The target was a DUF3540 domain-containing protein from Myxococcota, possibly a single domain of it.

Target sequence: MSDSSASSEGARGAHLAWAKGGTAELVSLADDAIVLRSTTPAPPGARLEATFEGRAVKIKSHGTHKEADGSFTLKGRLVDANRELRDALARVAQGVG

Starting antibody Fv, numbered sequentially along its heavy (H:) and light (L:) chains: VH: QVQLQESGPGLVAPSQSLSITCTVSGFSLTSYDINWVRQPPGKGLEWLGMIWDEGGTDYNSALKSRLSISKDNSKSQVFLKMNSLHTDDTARYYCARDDGDDRDYWGQGTTVTVSS VL: DIVLTQSPASLSASVGETVTITCRASGNIYGLLAWYQQKQGKSPQLLVYYTNKLADGVPSRFSGSGSGTQYSLKINSLQPDDFGSYYCQHSHSFPWTFGGGTKLEIK

All structures and binding effects here are model predictions, and experiments might show otherwise.

## Trial 1: H:54 and L:92

Following H:Glu54 to Tyr and L:His92 to Met, the complex was predicted to be far less stable. The tyrosine kept the glutamate's contact with target Arg77 and also reached His62, while the methionine settled against target Pro41, where the histidine had only grazed Pro44 and Thr64. Elsewhere, H:Ser31 lost its backbone hydrogen bond to target Arg47, L:Tyr30 left Lys66 and L:Tyr50 left Pro43. The new contacts apparently came at the expense of established ones.

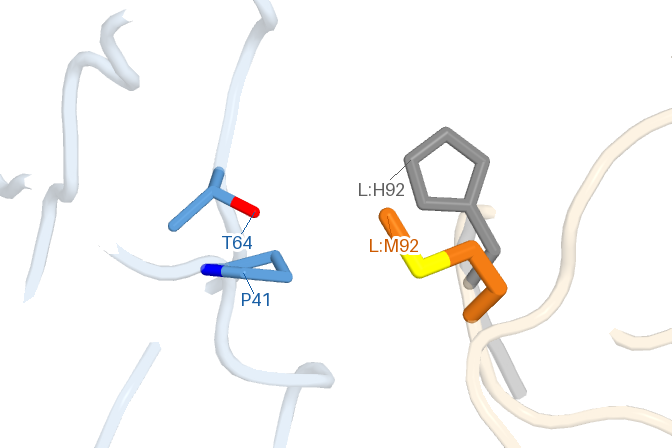
L:His92 to Met near target Pro41 and Thr64, with the old side chain gray, the new one orange and the target blue. In every panel, a dashed line is a polar contact in that particular model; a bond that most other predictions lack is treated as absent in the text.

## Trial 2: H:54

As a variant of the parent, H:Glu54 to Ile was a stronger predicted binder and was carried forward. Both side chains at this CDR-H2 position lay against target Arg77. The glutamate had formed no salt bridge there, so a nonpolar residue may have suited the arginine's hydrocarbon stem better. The gain came even though neighboring H:Asp53 lost its salt bridge to target Lys60, retaining the one to Arg77.

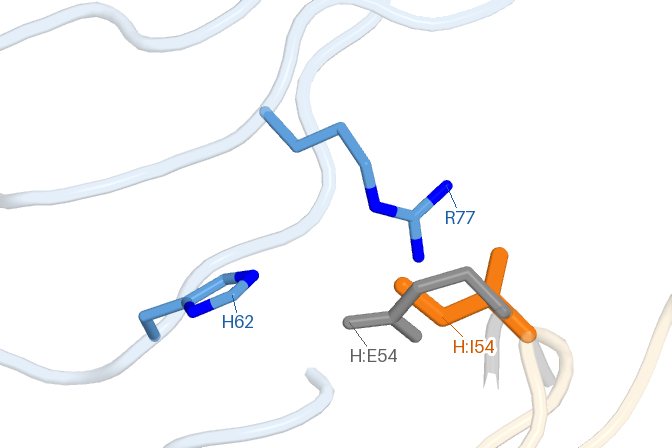
H:Glu54 to Ile, with target His62 and Arg77.

## Trial 3: H:33, H:52 and H:54

With H:Asp33 to Val, H:Trp52 to Met and H:Ile54 to Pro, the binder was expected to bind far less tightly. The variant could not be placed reliably on the target. In the parent, H:Asp33 paired with target Lys60, H:Trp52 covered Pro44, Gly45, Lys60 and His62, and H:Ile54 met Arg77. Losing the charge, losing the broad ring or constraining the loop with proline could each have contributed.

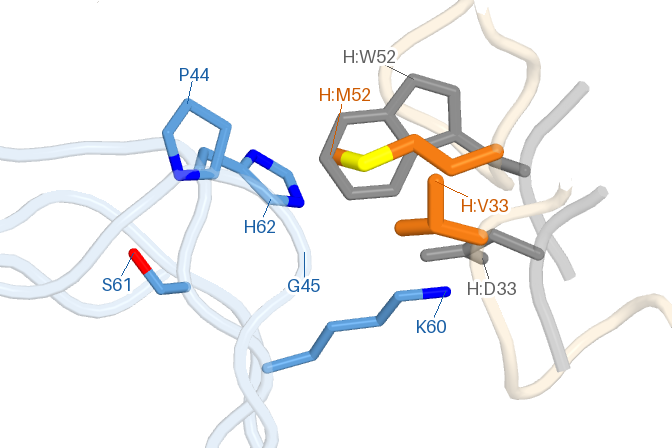
H:Trp52 to Met and H:Asp33 to Val, with target Pro44, Gly45, Lys60, Ser61 and His62.

## Trial 4: L:29 and L:91

The variant carrying L:Ile29 to Val and L:Ser91 to Leu was predicted to bind more tightly and became the parent. Neither residue at L:29 engaged the target consistently, and L:91 only brushed target Pro43 and Pro44 before and after. Leucine might suit those nonpolar rings better than serine, but the contacts did not explain the gain or show which mutation produced it.

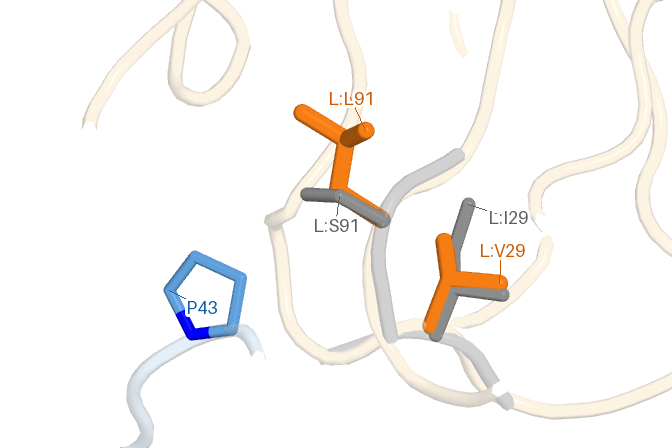
L:Ser91 to Leu and L:Ile29 to Val, with target Pro43.

## Trial 5: L:50, L:91 and L:94

In the variant with L:Tyr50 to His, L:Leu91 to Val and L:Phe94 to Arg, predicted recognition was far poorer. Its position on the target was uncertain. L:Tyr50 had rested on target Pro43 and L:Phe94 on Pro44, with L:Leu91 skimming both. Proline rings stack well against aromatic faces, so a smaller polar ring and a charged side chain may have served this loop badly.

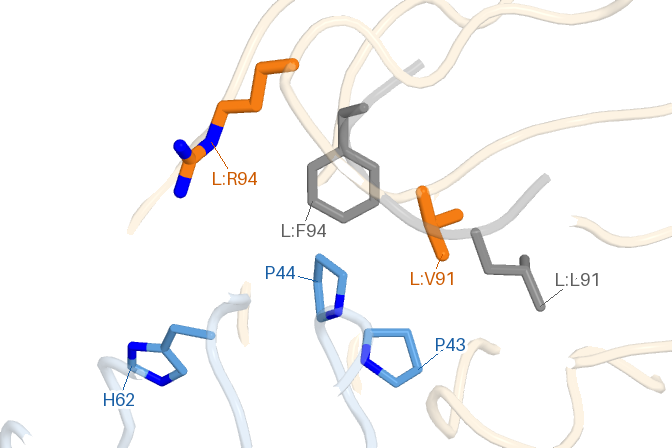
L:Leu91 to Val and L:Phe94 to Arg, with target Pro43, Pro44 and His62.

## Trial 6: H:53, H:54 and L:30

Together, H:Asp53 to Tyr, H:Ile54 to Gln and L:Tyr30 to Trp seemed to diminish predicted affinity sharply. No dependable binding geometry emerged. The heavy-chain mutations replaced both the acid and the nonpolar neighbor that had held target Arg77. The light-chain mutation enlarged a ring that had lain against target Pro41, Lys66 and Phe72. Their effects could not be separated.

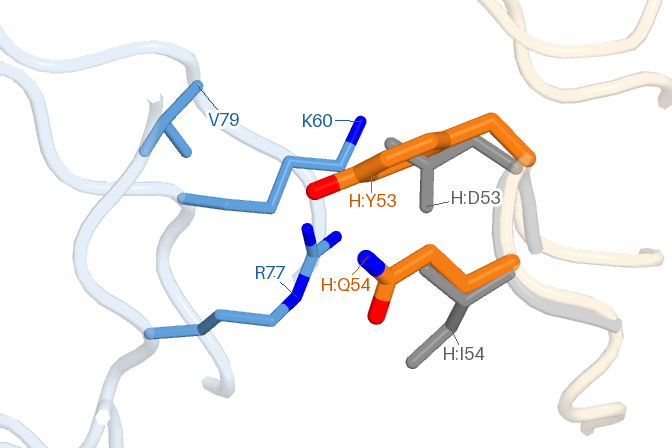
H:Asp53 to Tyr and H:Ile54 to Gln, laid onto the parent's pose, with target Lys60, Arg77 and Val79.

## Trial 7: L:93

Following L:Ser93 to Arg, the modelled complex was about equally stable, and the parent was retained. The serine had no lasting contact with the target, and the arginine merely grazed Pro44. This CDR-L3 position appeared peripheral enough to accept a long, charged side chain.

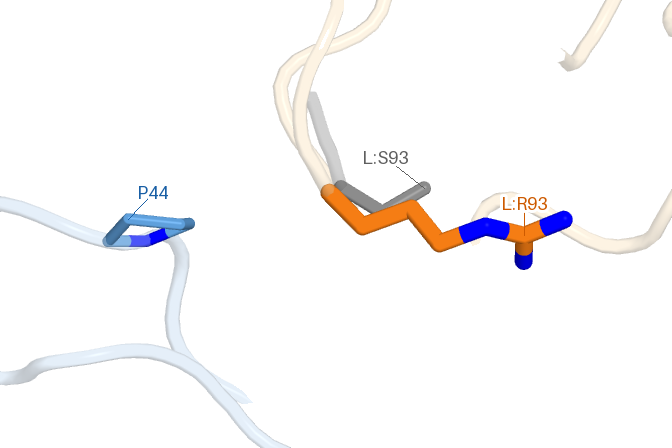
L:Ser93 to Arg, with target Pro44.

## Trial 8: H:52 and L:50

Compared with the parent, the combination of H:Trp52 to Leu and L:Tyr50 to Val was a far weaker predicted binder. It had no well-defined placement on the target. The tryptophan had spanned target Pro44, Gly45, Lys60 and His62, and the tyrosine had met Pro43. Both replacements were hydrophobic, which suggested that the size or flat shape of at least one ring mattered.

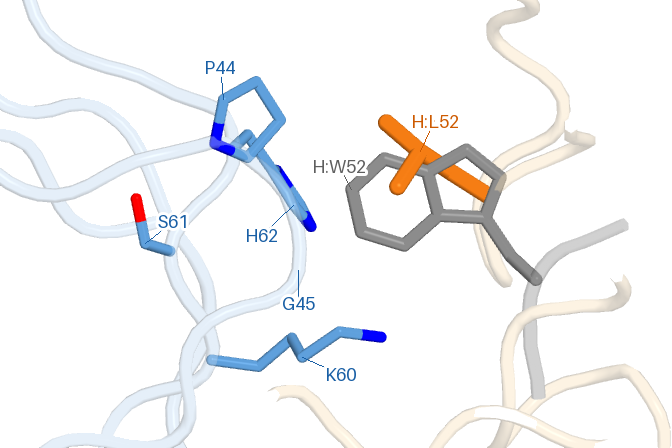
H:Trp52 to Leu, with target Pro44, Gly45, Lys60, Ser61 and His62.

## Trial 9: L:32 and L:91

With L:Leu32 to Lys and L:Leu91 to Gly, the binder was expected to bind far less tightly. L:Leu32 had fitted against target Pro41, Ala42 and Pro43, whereas the lysine only brushed Pro43 and Pro44, as L:91 continued to do. The binder shifted, bringing H:Ile54 against target His62. H:Ser31 lost its hydrogen bond to target Arg47, H:Asp101 its salt bridge to Lys20, and L:Tyr30 its contact with Pro41. Removing nonpolar support from the proline-rich loop plausibly unseated the interface.

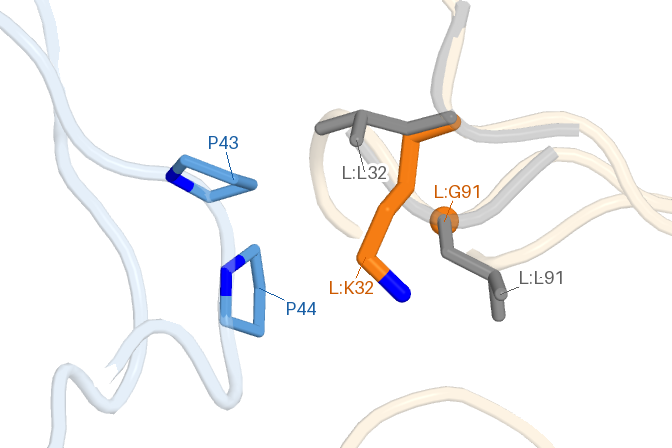
L:Leu32 to Lys and L:Leu91 to Gly, with the old binder laid onto the new pose beside target Pro43 and Pro44.

## Trial 10: H:33 and H:101

The variant carrying H:Asp33 to Leu and H:Asp101 to Glu was predicted to bind far less tightly than the parent. The glutamate preserved the salt bridge to target Lys20. The leucine could not reproduce the one to target Lys60 and made only glancing contact with it and Gly45. The loss of that charge pair was the likelier cause.

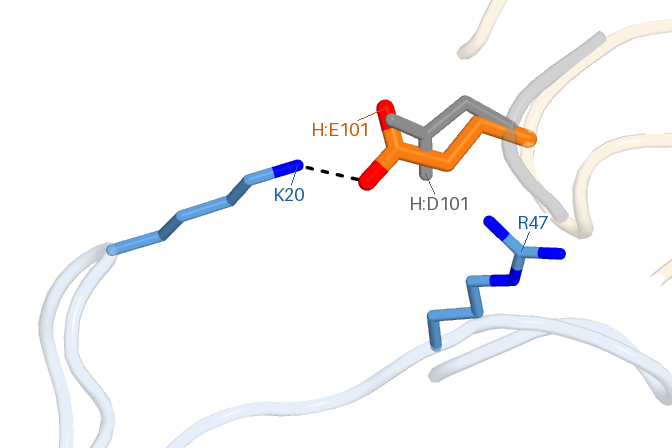
H:Asp101 to Glu, with target Lys20 and Arg47.

## Trial 11: H:31, L:52 and L:93

In the variant with H:Ser31 to Asp, L:Asn52 to Ser and L:Ser93 to Arg, predicted recognition was essentially intact, and the parent stayed. The backbone hydrogen bond between H:31 and target Arg47 survived the change of side chain. L:52 stayed clear of the target, and L:Arg93 again just reached Pro44.

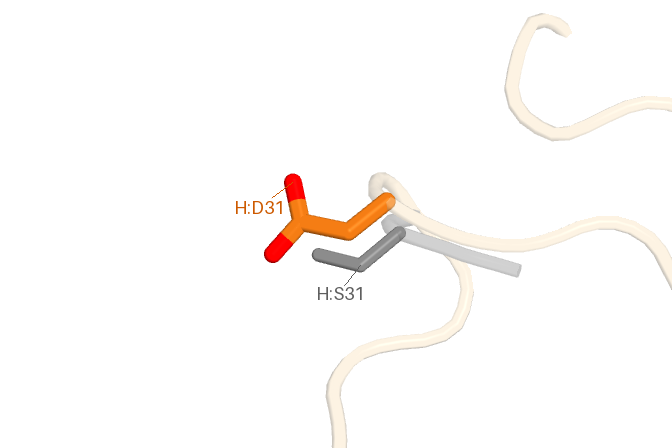
H:Ser31 to Asp, with no target residue close enough to be drawn.

## Trial 12: L:51

L:Thr51 to Ala seemed to leave predicted affinity intact and was not adopted. Although next to L:Tyr50 in CDR-L2, neither side chain made persistent contact with the target.

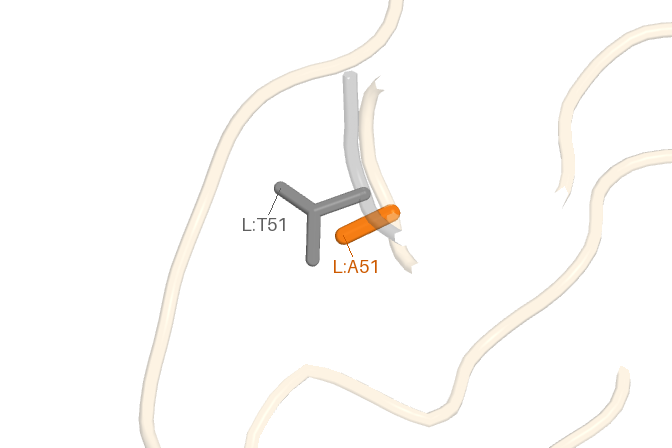
L:Thr51 to Ala, with no target residue within drawing range.

## Trial 13: H:33 and L:55

Following H:Asp33 to Asn and L:Ala55 to Gly, the complex was predicted to be less stable. L:55 lay away from the target in both forms. The asparagine replaced the salt bridge with hydrogen bonds to target Lys60 and the Gly45 backbone, and H:Asp99 gained a backbone hydrogen bond with target Arg47. These neutral bonds apparently did not repay the lost charge, although the glycine may also have mattered.

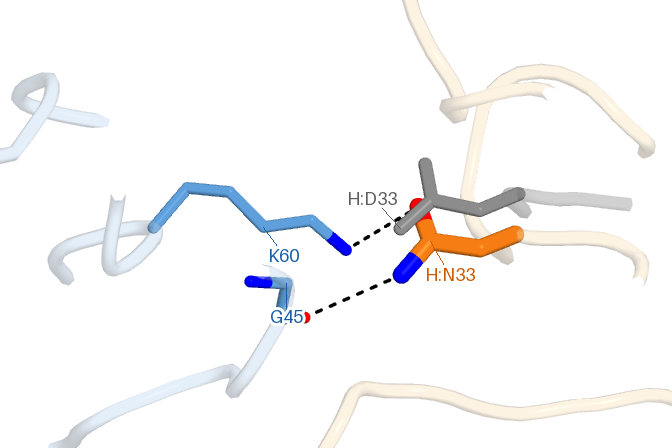
H:Asp33 to Asn, with target Gly45 and Lys60.

## Trial 14: H:32 and L:32

Relative to the parent, the pairing of H:Tyr32 to Gln and L:Leu32 to Pro gave a far weaker predicted binder. How it would sit on the target was unresolved. The tyrosine had lain against target Arg47, and the leucine against Pro41, Ala42 and Pro43. Glutamine lacked a ring to offer the arginine, while proline had less reach and may have distorted CDR-L1.

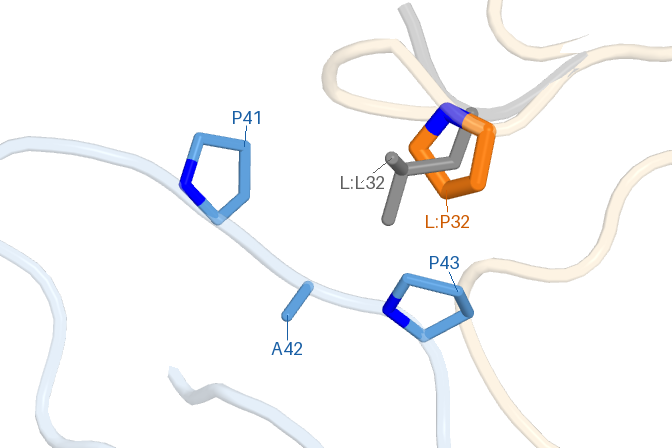
L:Leu32 to Pro, laid onto the parent's pose, with target Pro41, Ala42 and Pro43.

## Trial 15: H:101, H:104 and L:30

With H:Asp101 to Ser, H:Asp104 to Ala and L:Tyr30 to Asp, the binder was expected to bind more tightly, and it became the parent. H:101 gave up its salt bridge to target Lys20, and H:104 remained out of contact. L:Asp30 kept the tyrosine's contacts with target Lys66 and Phe72 but lost Pro41. An acid near Lys66 might have been favorable, though no salt bridge appeared. The contacts left the gain unexplained, and no single mutation could be credited.

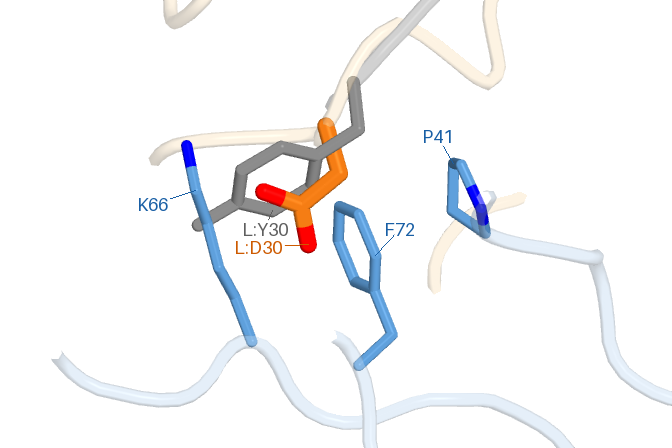
L:Tyr30 to Asp, with target Pro41, Lys66 and Phe72.

## Trial 16: H:53 and H:99

The variant carrying H:Asp53 to Gln and H:Asp99 to Glu was predicted to bind less tightly than the parent. H:Asp99 had only skirted target Pro43, Gly45, Ala46 and Arg47, while the longer glutamate formed salt bridges with Arg47 and Lys60. However, H:53 traded its salt bridge with target Arg77 for a simple contact with Lys60, and H:Ile54 also left Arg77. Releasing that arginine may have outweighed the new charge pairs.

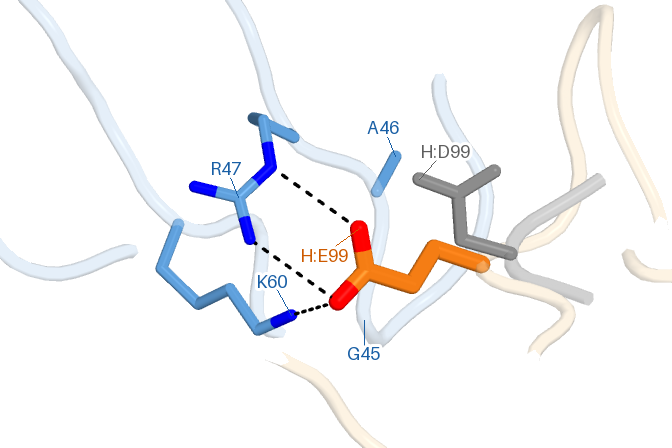
H:Asp99 to Glu, with target Gly45, Ala46, Arg47 and Lys60.

## The resulting design

The best design came from trial 15. It carried H:Glu54 to Ile, H:Asp101 to Ser, H:Asp104 to Ala, L:Ile29 to Val, L:Tyr30 to Asp and L:Ser91 to Leu. It was predicted to bind far better than the starting antibody, with a confidently modelled interface.

Final sequence: VH: QVQLQESGPGLVAPSQSLSITCTVSGFSLTSYDINWVRQPPGKGLEWLGMIWDIGGTDYNSALKSRLSISKDNSKSQVFLKMNSLHTDDTARYYCARDDGSDRAYWGQGTTVTVSS VL: DIVLTQSPASLSASVGETVTITCRASGNVDGLLAWYQQKQGKSPQLLVYYTNKLADGVPSRFSGSGSGTQYSLKINSLQPDDFGSYYCQHLHSFPWTFGGGTKLEIK

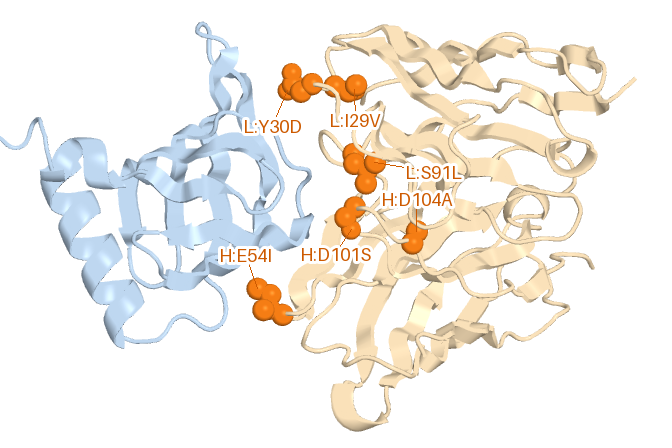
The final complex, with the target pale blue, the binder pale orange and side chains that differ from the start as orange spheres.

## What the predictions favored

On the target's Pro41–Pro44 loop, the predictions favored aromatic and nonpolar cover: L:Leu32, L:Tyr50 and L:Leu91 at Pro43, and L:Phe94, L:Trp96 and H:Trp52 at Pro44. On the basic strands, they favored acids with hydrophobic neighbors. H:Asp33 paired with target Lys60 beside H:Trp52, and H:Asp53 paired with Arg77 beside H:Ile54. Target Arg47 was held by the ring of H:Tyr32 and a backbone hydrogen bond with H:Ser31.

The salt bridge to target Lys20 appeared dispensable, aspartate could serve at L:30, and H:31, L:51, L:52 and L:93 tolerated the changes tried. The predictions argued against neutralizing H:Asp33 or H:Asp53, shrinking the aromatics over the proline-rich loop, and putting charge or proline at L:32, although each was tested only alongside other mutations. New contacts did not pay when they came with the loss of these anchors.